# Minibinder changes against a Sphingomonas head-tail adaptor protein

Target, the Sphingomonas head-tail adaptor protein: MARASLATRLRERVVIQRNDRTKSGTGFVSKWVDVAPVFAEVLPIKGGGEAFAQGIQRQTEFFRVTLRFRSDVTPQHRLIWKKRGGVDQALDIRTCADPDNRGEALLIHAETGVPA

Starting binder: DEEEEDEEEMEEVMELYLEAIKEEKNPEFADALFEDFIKVVEDFYELFLKKGLIRLFKRLEEYVEEFIKIYEKIRR

Structure prediction before any mutation:
């Protein structure tokens, strides 16, 4: 049952990216590089943050993202949500956890970000 | 009709995986999709076995054959 539940929930296309630093002359250029495509569940989180930040409400949205378990994803990675018929959405990763310590899923709390 | 609902749900997921593998050009990324696809197939096979939905095994196997055909072209 748990595996069938994941199979039916993970319907969004997501690309995991890592940040690579590449030398360019005498300096560095930081670039996001695709690590792997995955299917995920992407759920918006409603709550107090939106109500509190009325003047800046449209800058940050929060998401709960579920993937099949993997050990190589960290908060230094980000996710690109490949929305159907829409514009890709970058999601900055804040936390990663195996929610029940069974090695089946990875639960990510993420937010929309504006690169500085 | 519970069998029809389970069949439709499986078909929707399978079509998502077929669409993804058709678009994938990078062999390493295709390998990643294949690994996930196999786990999804195992999940549906387990579900159908538990519910006695033996008729749906053939449908599931048809999707697996189609996916593998596309995947192998990428691996050439």
């Amino acid at each position: 049952m748990a595996r069938a539940s994941l199979a039916t929930r993970l319907r969004e296309r997501v690309v995991i990216q890592r940040n690579d630093r590449t030398k360019s002359g005498t300096g560095f250029v930081s670039k996001w590089v695709d690590v792997a495509p995955v299917f995920a569940e992407v759920l918006p989180i409603k709550g107090g943050g939106e109500a509190f930040a009325q003047g800046i409400q449209r800058q940050t949205e929060f998401f709960r993202v579920t993937l099949r378990f993997r050990s190589d994803v960290t908060p230094q990675h980000r996710l690109i949500w490949k929305k159907r018929g829409g514009v890709d959405q970058a999601l900055d990763i804040r936390t990663c956890a195996d929610p029940d310590n069974r090695g089946e899923a990875l639960l990510i709390h993420a937010e929309t970000g504006v690169p500085a | 009709d519970e069998e029809e609902e389970d069949e439709e749900e499986m078909e929707e997921v399978m079509e998502l995986y077929l669409e993804a593998i058709k678009e994938e050009k990078n062999p390493e990324f295709a390998d990643a999709l294949f690994e996930d696809f196999i786990k999804v197939v195992e999940d549906f096979y387990e579900l159908f076995l538990k519910k006695g939905l033996i008729r749906l095994f053939k449908r599931l196997e048809e999707y697996v054959e189609e996916f593998i055909k596309i995947y192998e072209k990428i691996r050439r």

All structures and binding effects here are predictions; none of these binders has been made or tested.

## A20V

A20V is predicted to destabilize binding relative to the template, the best design so far and initially the starting binder. A20, in the binder's first helix, rests on target F39. Valine keeps that contact and reaches target R13, but its branched side chain may crowd the site.

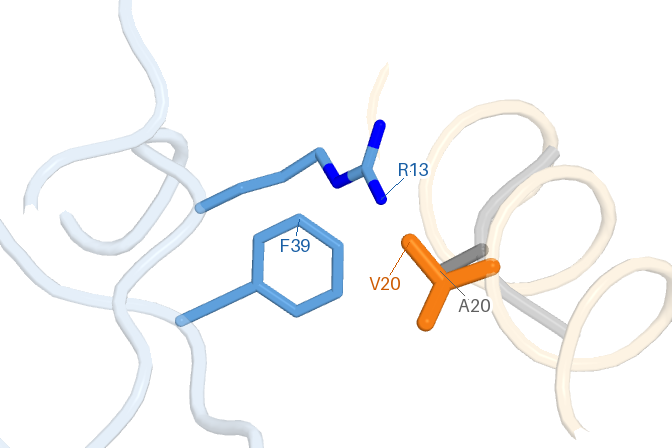
A20V beside target R13 and F39, with the old side chain gray, the new one orange and target residues blue. Only one of the repeated predictions is pictured each time, with dashes for its possible hydrogen bonds; a bond that most other predictions lack is treated as absent in the text.

## L16Y

Predicted binding after L16Y is on par with the template's. Leucine in the first helix lies against target R11 and F39, whereas tyrosine meets A7, T8 and R11 in a shifted pose. Binder E9 and E12 lose their salt bridges to R11, while binder Y17 hydrogen-bonds to target R68 and binder E24 pairs with target R13. Gains and losses appear to cancel.

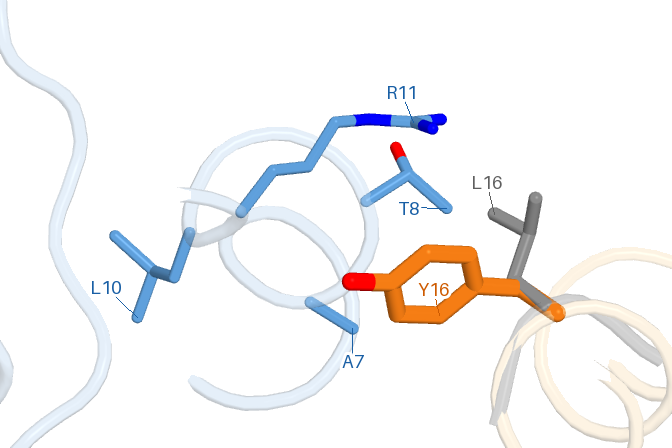
L16Y near target A7, T8 and R11, with the old binder overlaid on the new pose.

## Y17P

On this prediction, Y17P would make binding far weaker. The tyrosine packs against target F39, and the mutant cannot be placed reliably on the target. Proline removes the aromatic ring and lacks a backbone NH, so it probably also disrupts the first helix.

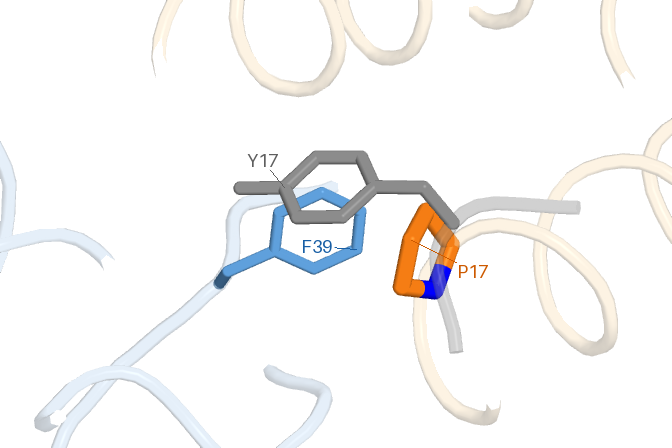
Y17P beside target F39.

## V40I

The computed verdict on V40I is strongly destabilizing for binding. V40, in the second helix, only grazes target A7 and R68. Isoleucine packs against A7, but salt bridges disappear between binder E9 and target R11 and between binder E42 and target R3. Even one extra carbon may prevent the helix from seating closely.

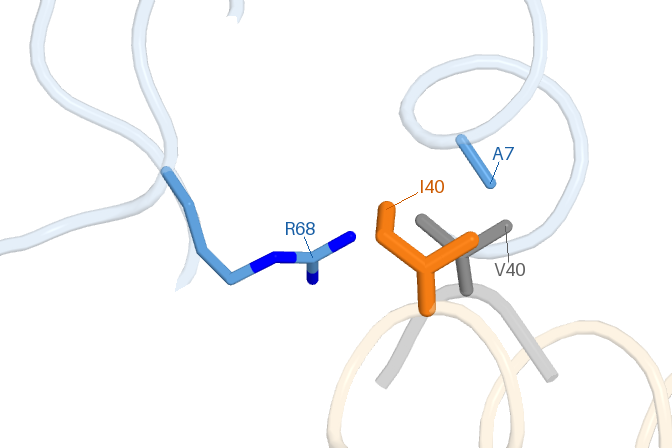
V40I beside target A7 and R68.

## L16R

Modelled binding after L16R is far worse than the template's. Arginine retains leucine's packing on target R11 and F39 and hydrogen-bonds to the backbone of A7 and T8. However, it brings a positive charge close to R11, and binder E9 and E23 lose their salt bridges. Since bulky tyrosine is tolerated here, charge repulsion is the likelier cause.

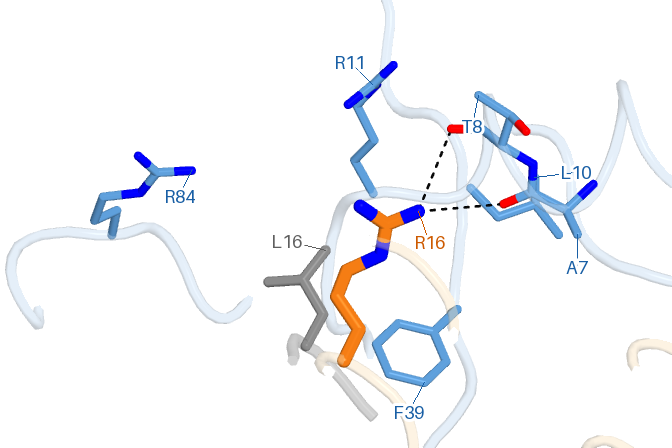
L16R among target A7, T8, R11 and F39.

## F29R

F29R is expected to weaken binding greatly. F29, in the second helix, covers the target strand from D34 to P37. Arginine forms a salt bridge with D34 and still touches P37, but leaves V35 and A36, and binder L33 loses P37. The charge pair seems a poor substitute for nonpolar packing.

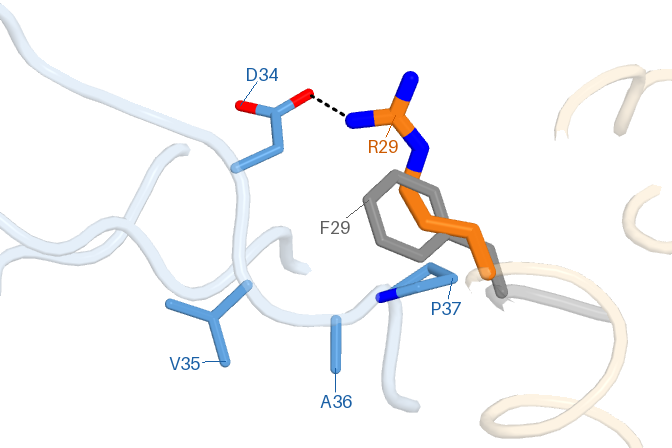
F29R along target D34, V35, A36 and P37.

## F29W

F29W is also predicted to destabilize binding strongly. Tryptophan keeps phenylalanine's contacts and adds a hydrogen bond to the backbone of target V35. Binder L33 again loses target P37, and binder E42 its salt bridge, suggesting that the larger ring holds the helix away from the target.

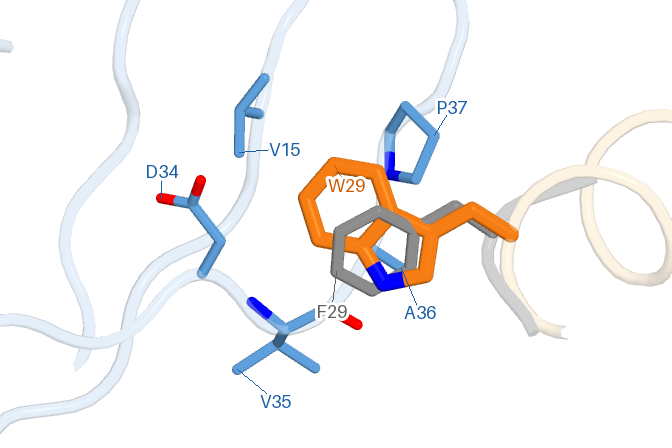
F29W along target D34, V35, A36 and P37.

## E9Y

With E9Y, predicted binding falls far below the template's. The glutamate, in the first helix, touches target T8 and pairs with target R11. Tyrosine keeps only T8, and binder E42 loses its salt bridge too. An acidic side chain may suit the surroundings of R11 better than an uncharged ring.

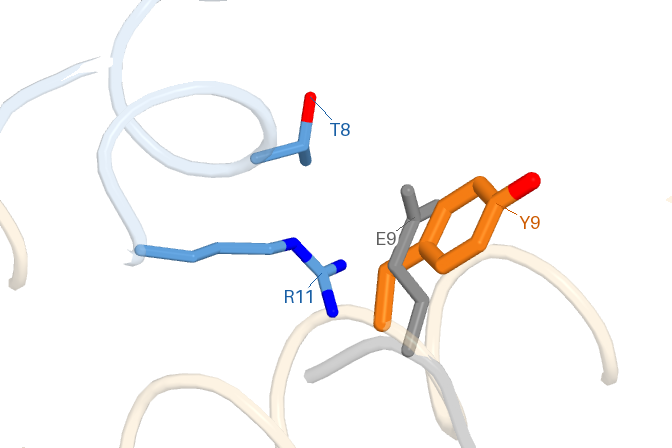
E9Y beside target T8 and R11.

## K39Y

On this prediction, K39Y would leave binding about the same. Both lysine and tyrosine lie against target R68 from the second helix. Removing a positive charge there might help, but any benefit may be offset as binder E42, D43 and L47 lose contacts with target R3 and A4.

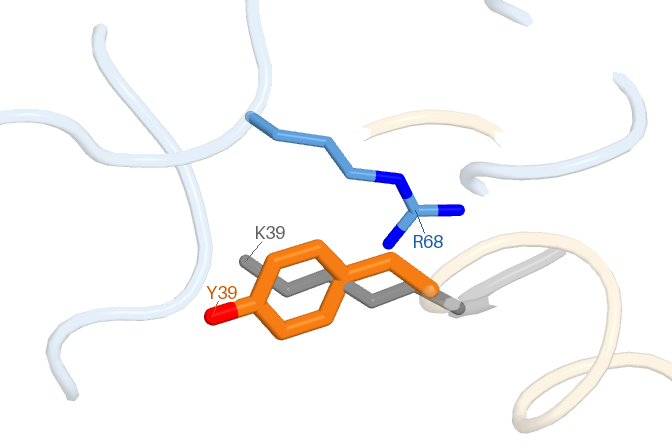
K39Y beside target R68.

## V40Y

V40Y is computed to be strongly destabilizing for binding. Valine's light contact with target A7 and R68 gives way to a mutant with no reliable bound arrangement. Together with V40I, this suggests little room for anything larger than valine.

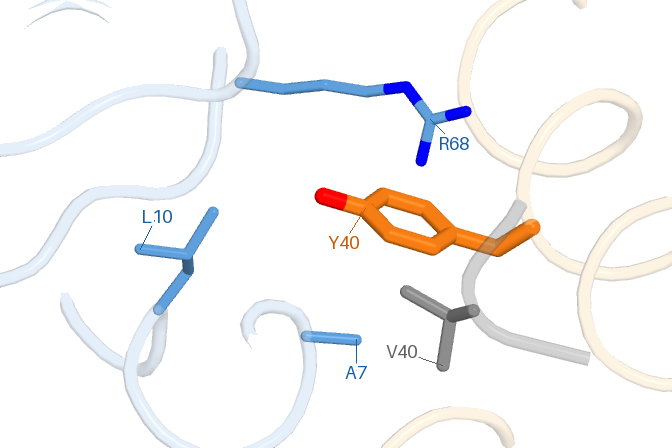
V40Y near target A7, L10 and R68.

## D43Q

Modelled binding after D43Q roughly matches the template's. The aspartate, in the second helix, touches target R3, A4 and A7 and forms a salt bridge with R68. Glutamine keeps only A7 as a packing partner, but hydrogen-bonds to its backbone and to R68. These bonds apparently compensate for the missing charge.

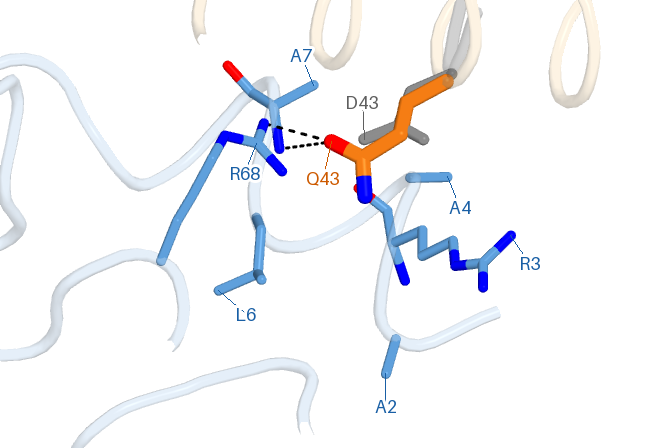
D43Q among target R3, A4, A7 and R68.

## E42I

E42I is expected to make little difference to binding. The glutamate, in the second helix, pairs with target R3, whereas isoleucine makes no lasting contact. This salt bridge therefore seems dispensable, and its disappearance is unlikely to explain the setbacks in other mutants.

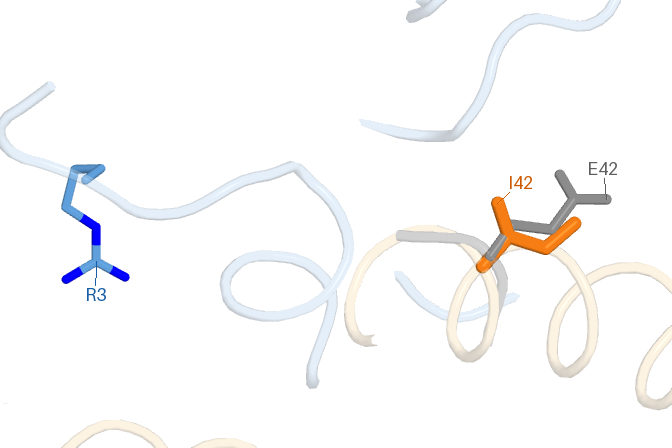
E42I near target R3.

## A20E

The predicted effect of A20E on binding is destabilizing. Glutamate keeps alanine's contact with target F39 and forms a salt bridge with target R13, but binder E23 loses that same partner and binder L33 loses target P37. One charge pair merely replaces another and, as with valine, added bulk may be the cost.

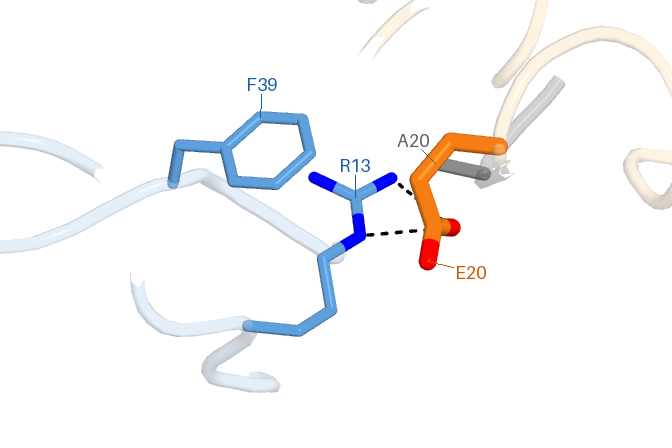
A20E beside target R13 and F39.

## F44N

After F44N, computed binding is worse than the template's. Phenylalanine in the second helix packs against target A7 and T8, while asparagine only brushes A7. The smaller, polar side chain probably leaves this patch of the target helix poorly covered.

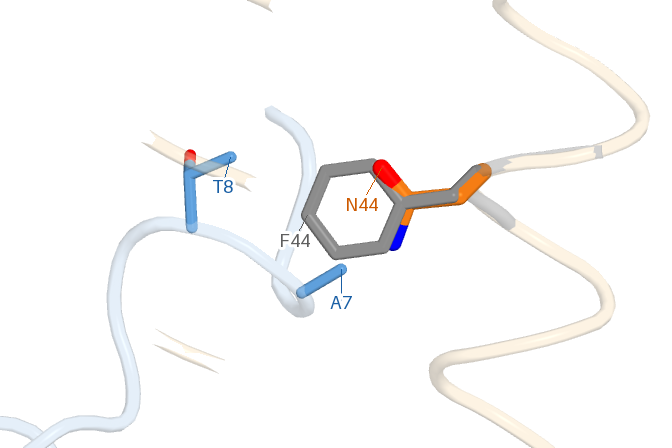
F44N beside target A7 and T8.

## F29L

On this prediction, F29L would make binding stronger, and the mutant becomes the template. Leucine keeps target D34, V35 and P37 but gives up A36, which binder A32 now touches. Binder V13 gains target R11 and binder D36 gains target V38, although E9 and E42 lose their salt bridges. In contrast to arginine and tryptophan, a compact nonpolar residue seems to let the helix settle along the strand.

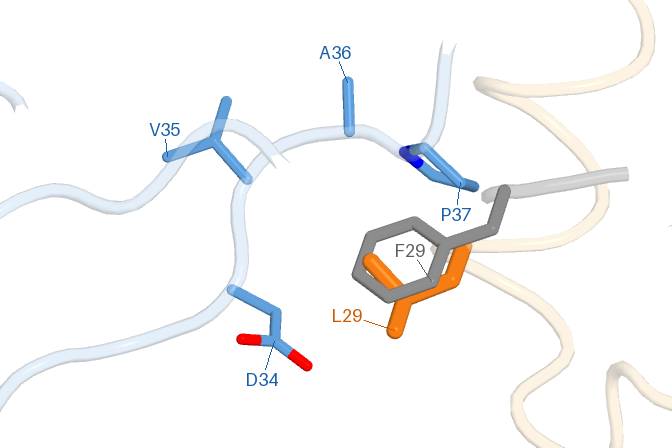
F29L along target D34, V35, A36 and P37.

## E24M

E24M, made on the F29L template, is predicted to destabilize binding. E24, in the loop between the binder's helices, scarcely reaches target P37, while methionine packs against it. The contacts do not explain the decline.

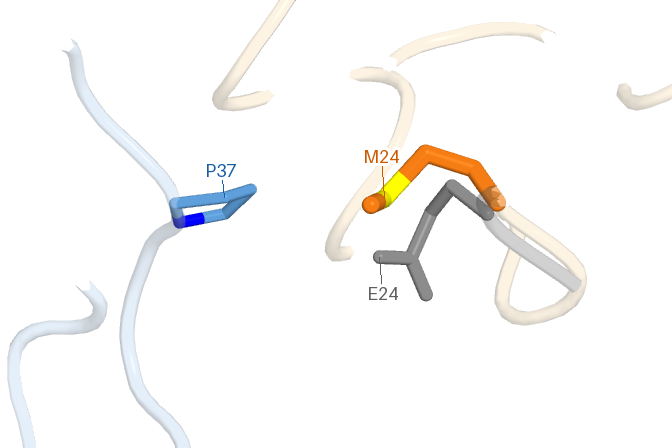
E24M beside target P37.

## L33I

Predicted binding after L33I is worse than the template's. Both residues touch target P37 from the second helix. However, binder D36 loses target V38 and its hydrogen bond to the backbone of target F39, and binder V13 loses target R11. Branching nearer the backbone may disturb the helix's close fit.

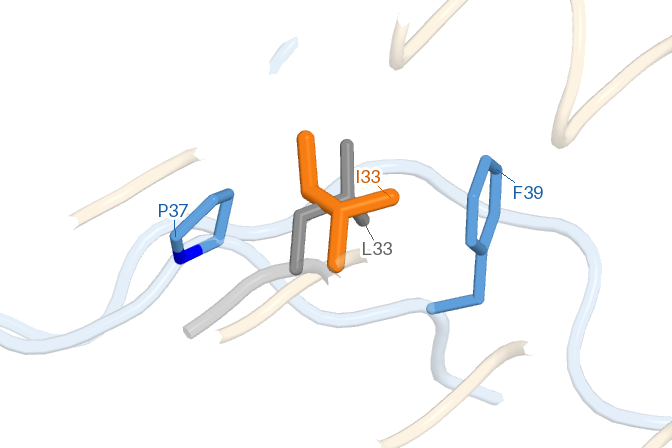
L33I beside target P37 and F39.

## E9I

E9I is expected to weaken binding. Both side chains touch target T8, and E9 already lacks its salt bridge in this template. Binder V13 loses target R11 and binder F44 loses T8, while new contacts form at target R3 and A4. As with E9Y, a negative charge near R11 may matter, here even without direct pairing.

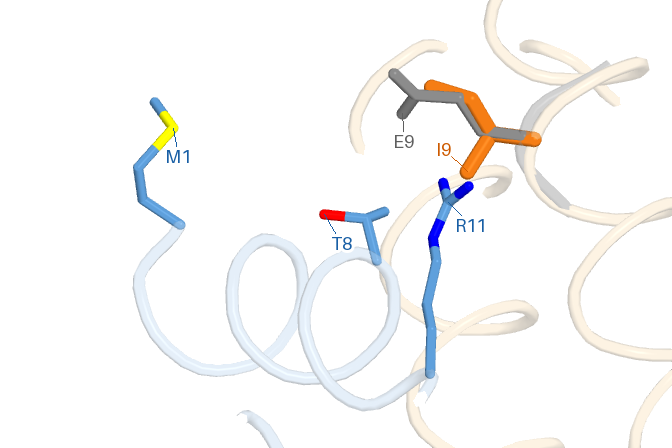
E9I near target M1, T8 and R11.

## K39G

The computed verdict on K39G is stabilizing for binding, and the change is kept. Lysine lies against target R68, whereas glycine hardly touches it and binder D36 gains a salt bridge to it. Since tyrosine brings no gain, freeing space around R68 probably matters, beyond removing the like charge.

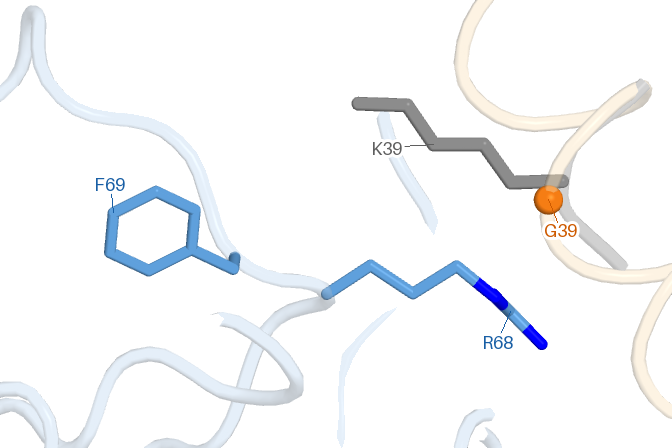
K39G near target R68 and F69.

## Final design

The best design carries F29L and K39G. It is predicted to bind far better than the starting binder, with a confidently modelled interface.

Final binder: DEEEEDEEEMEEVMELYLEAIKEEKNPELADALFEDFIGVVEDFYELFLKKGLIRLFKRLEEYVEEFIKIYEKIRR

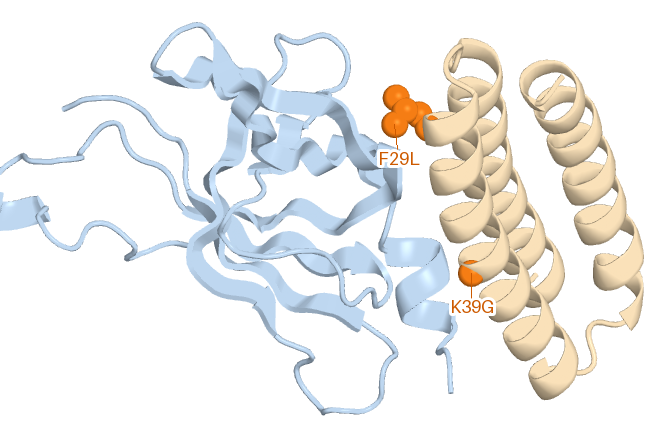
The final complex, with the target pale blue, the binder pale orange and side chains that differ from the start as orange spheres.

## What the target wants from a binder

The predictions favor close nonpolar packing along the target's D34–F39 strand and at its helical A7 and T8. In the binder's first helix, this means an uncharged, hydrophobic residue at 16, Y17 against target F39 and a small alanine at 20. In the second, it means leucines at 29 and 33 against target P37, nothing larger than valine at 40, and a large hydrophobic residue such as phenylalanine at 44.

Around this core, the models favor acidic partners for the target's arginines: E12 with R11 and E9 nearby, E23 with R13, and D36 and D43 with R68. Glutamine also serves at 43, and the charge at 42 appears optional. Glycine is the best residue tried at 39, probably because it clears the way from binder D36 to target R68.

The predictions argue against positive charge beside target R11, proline within the first helix, and added bulk at binder positions 20, 29 and 40. A new hydrogen bond or salt bridge is not expected to help when it costs the surrounding fit.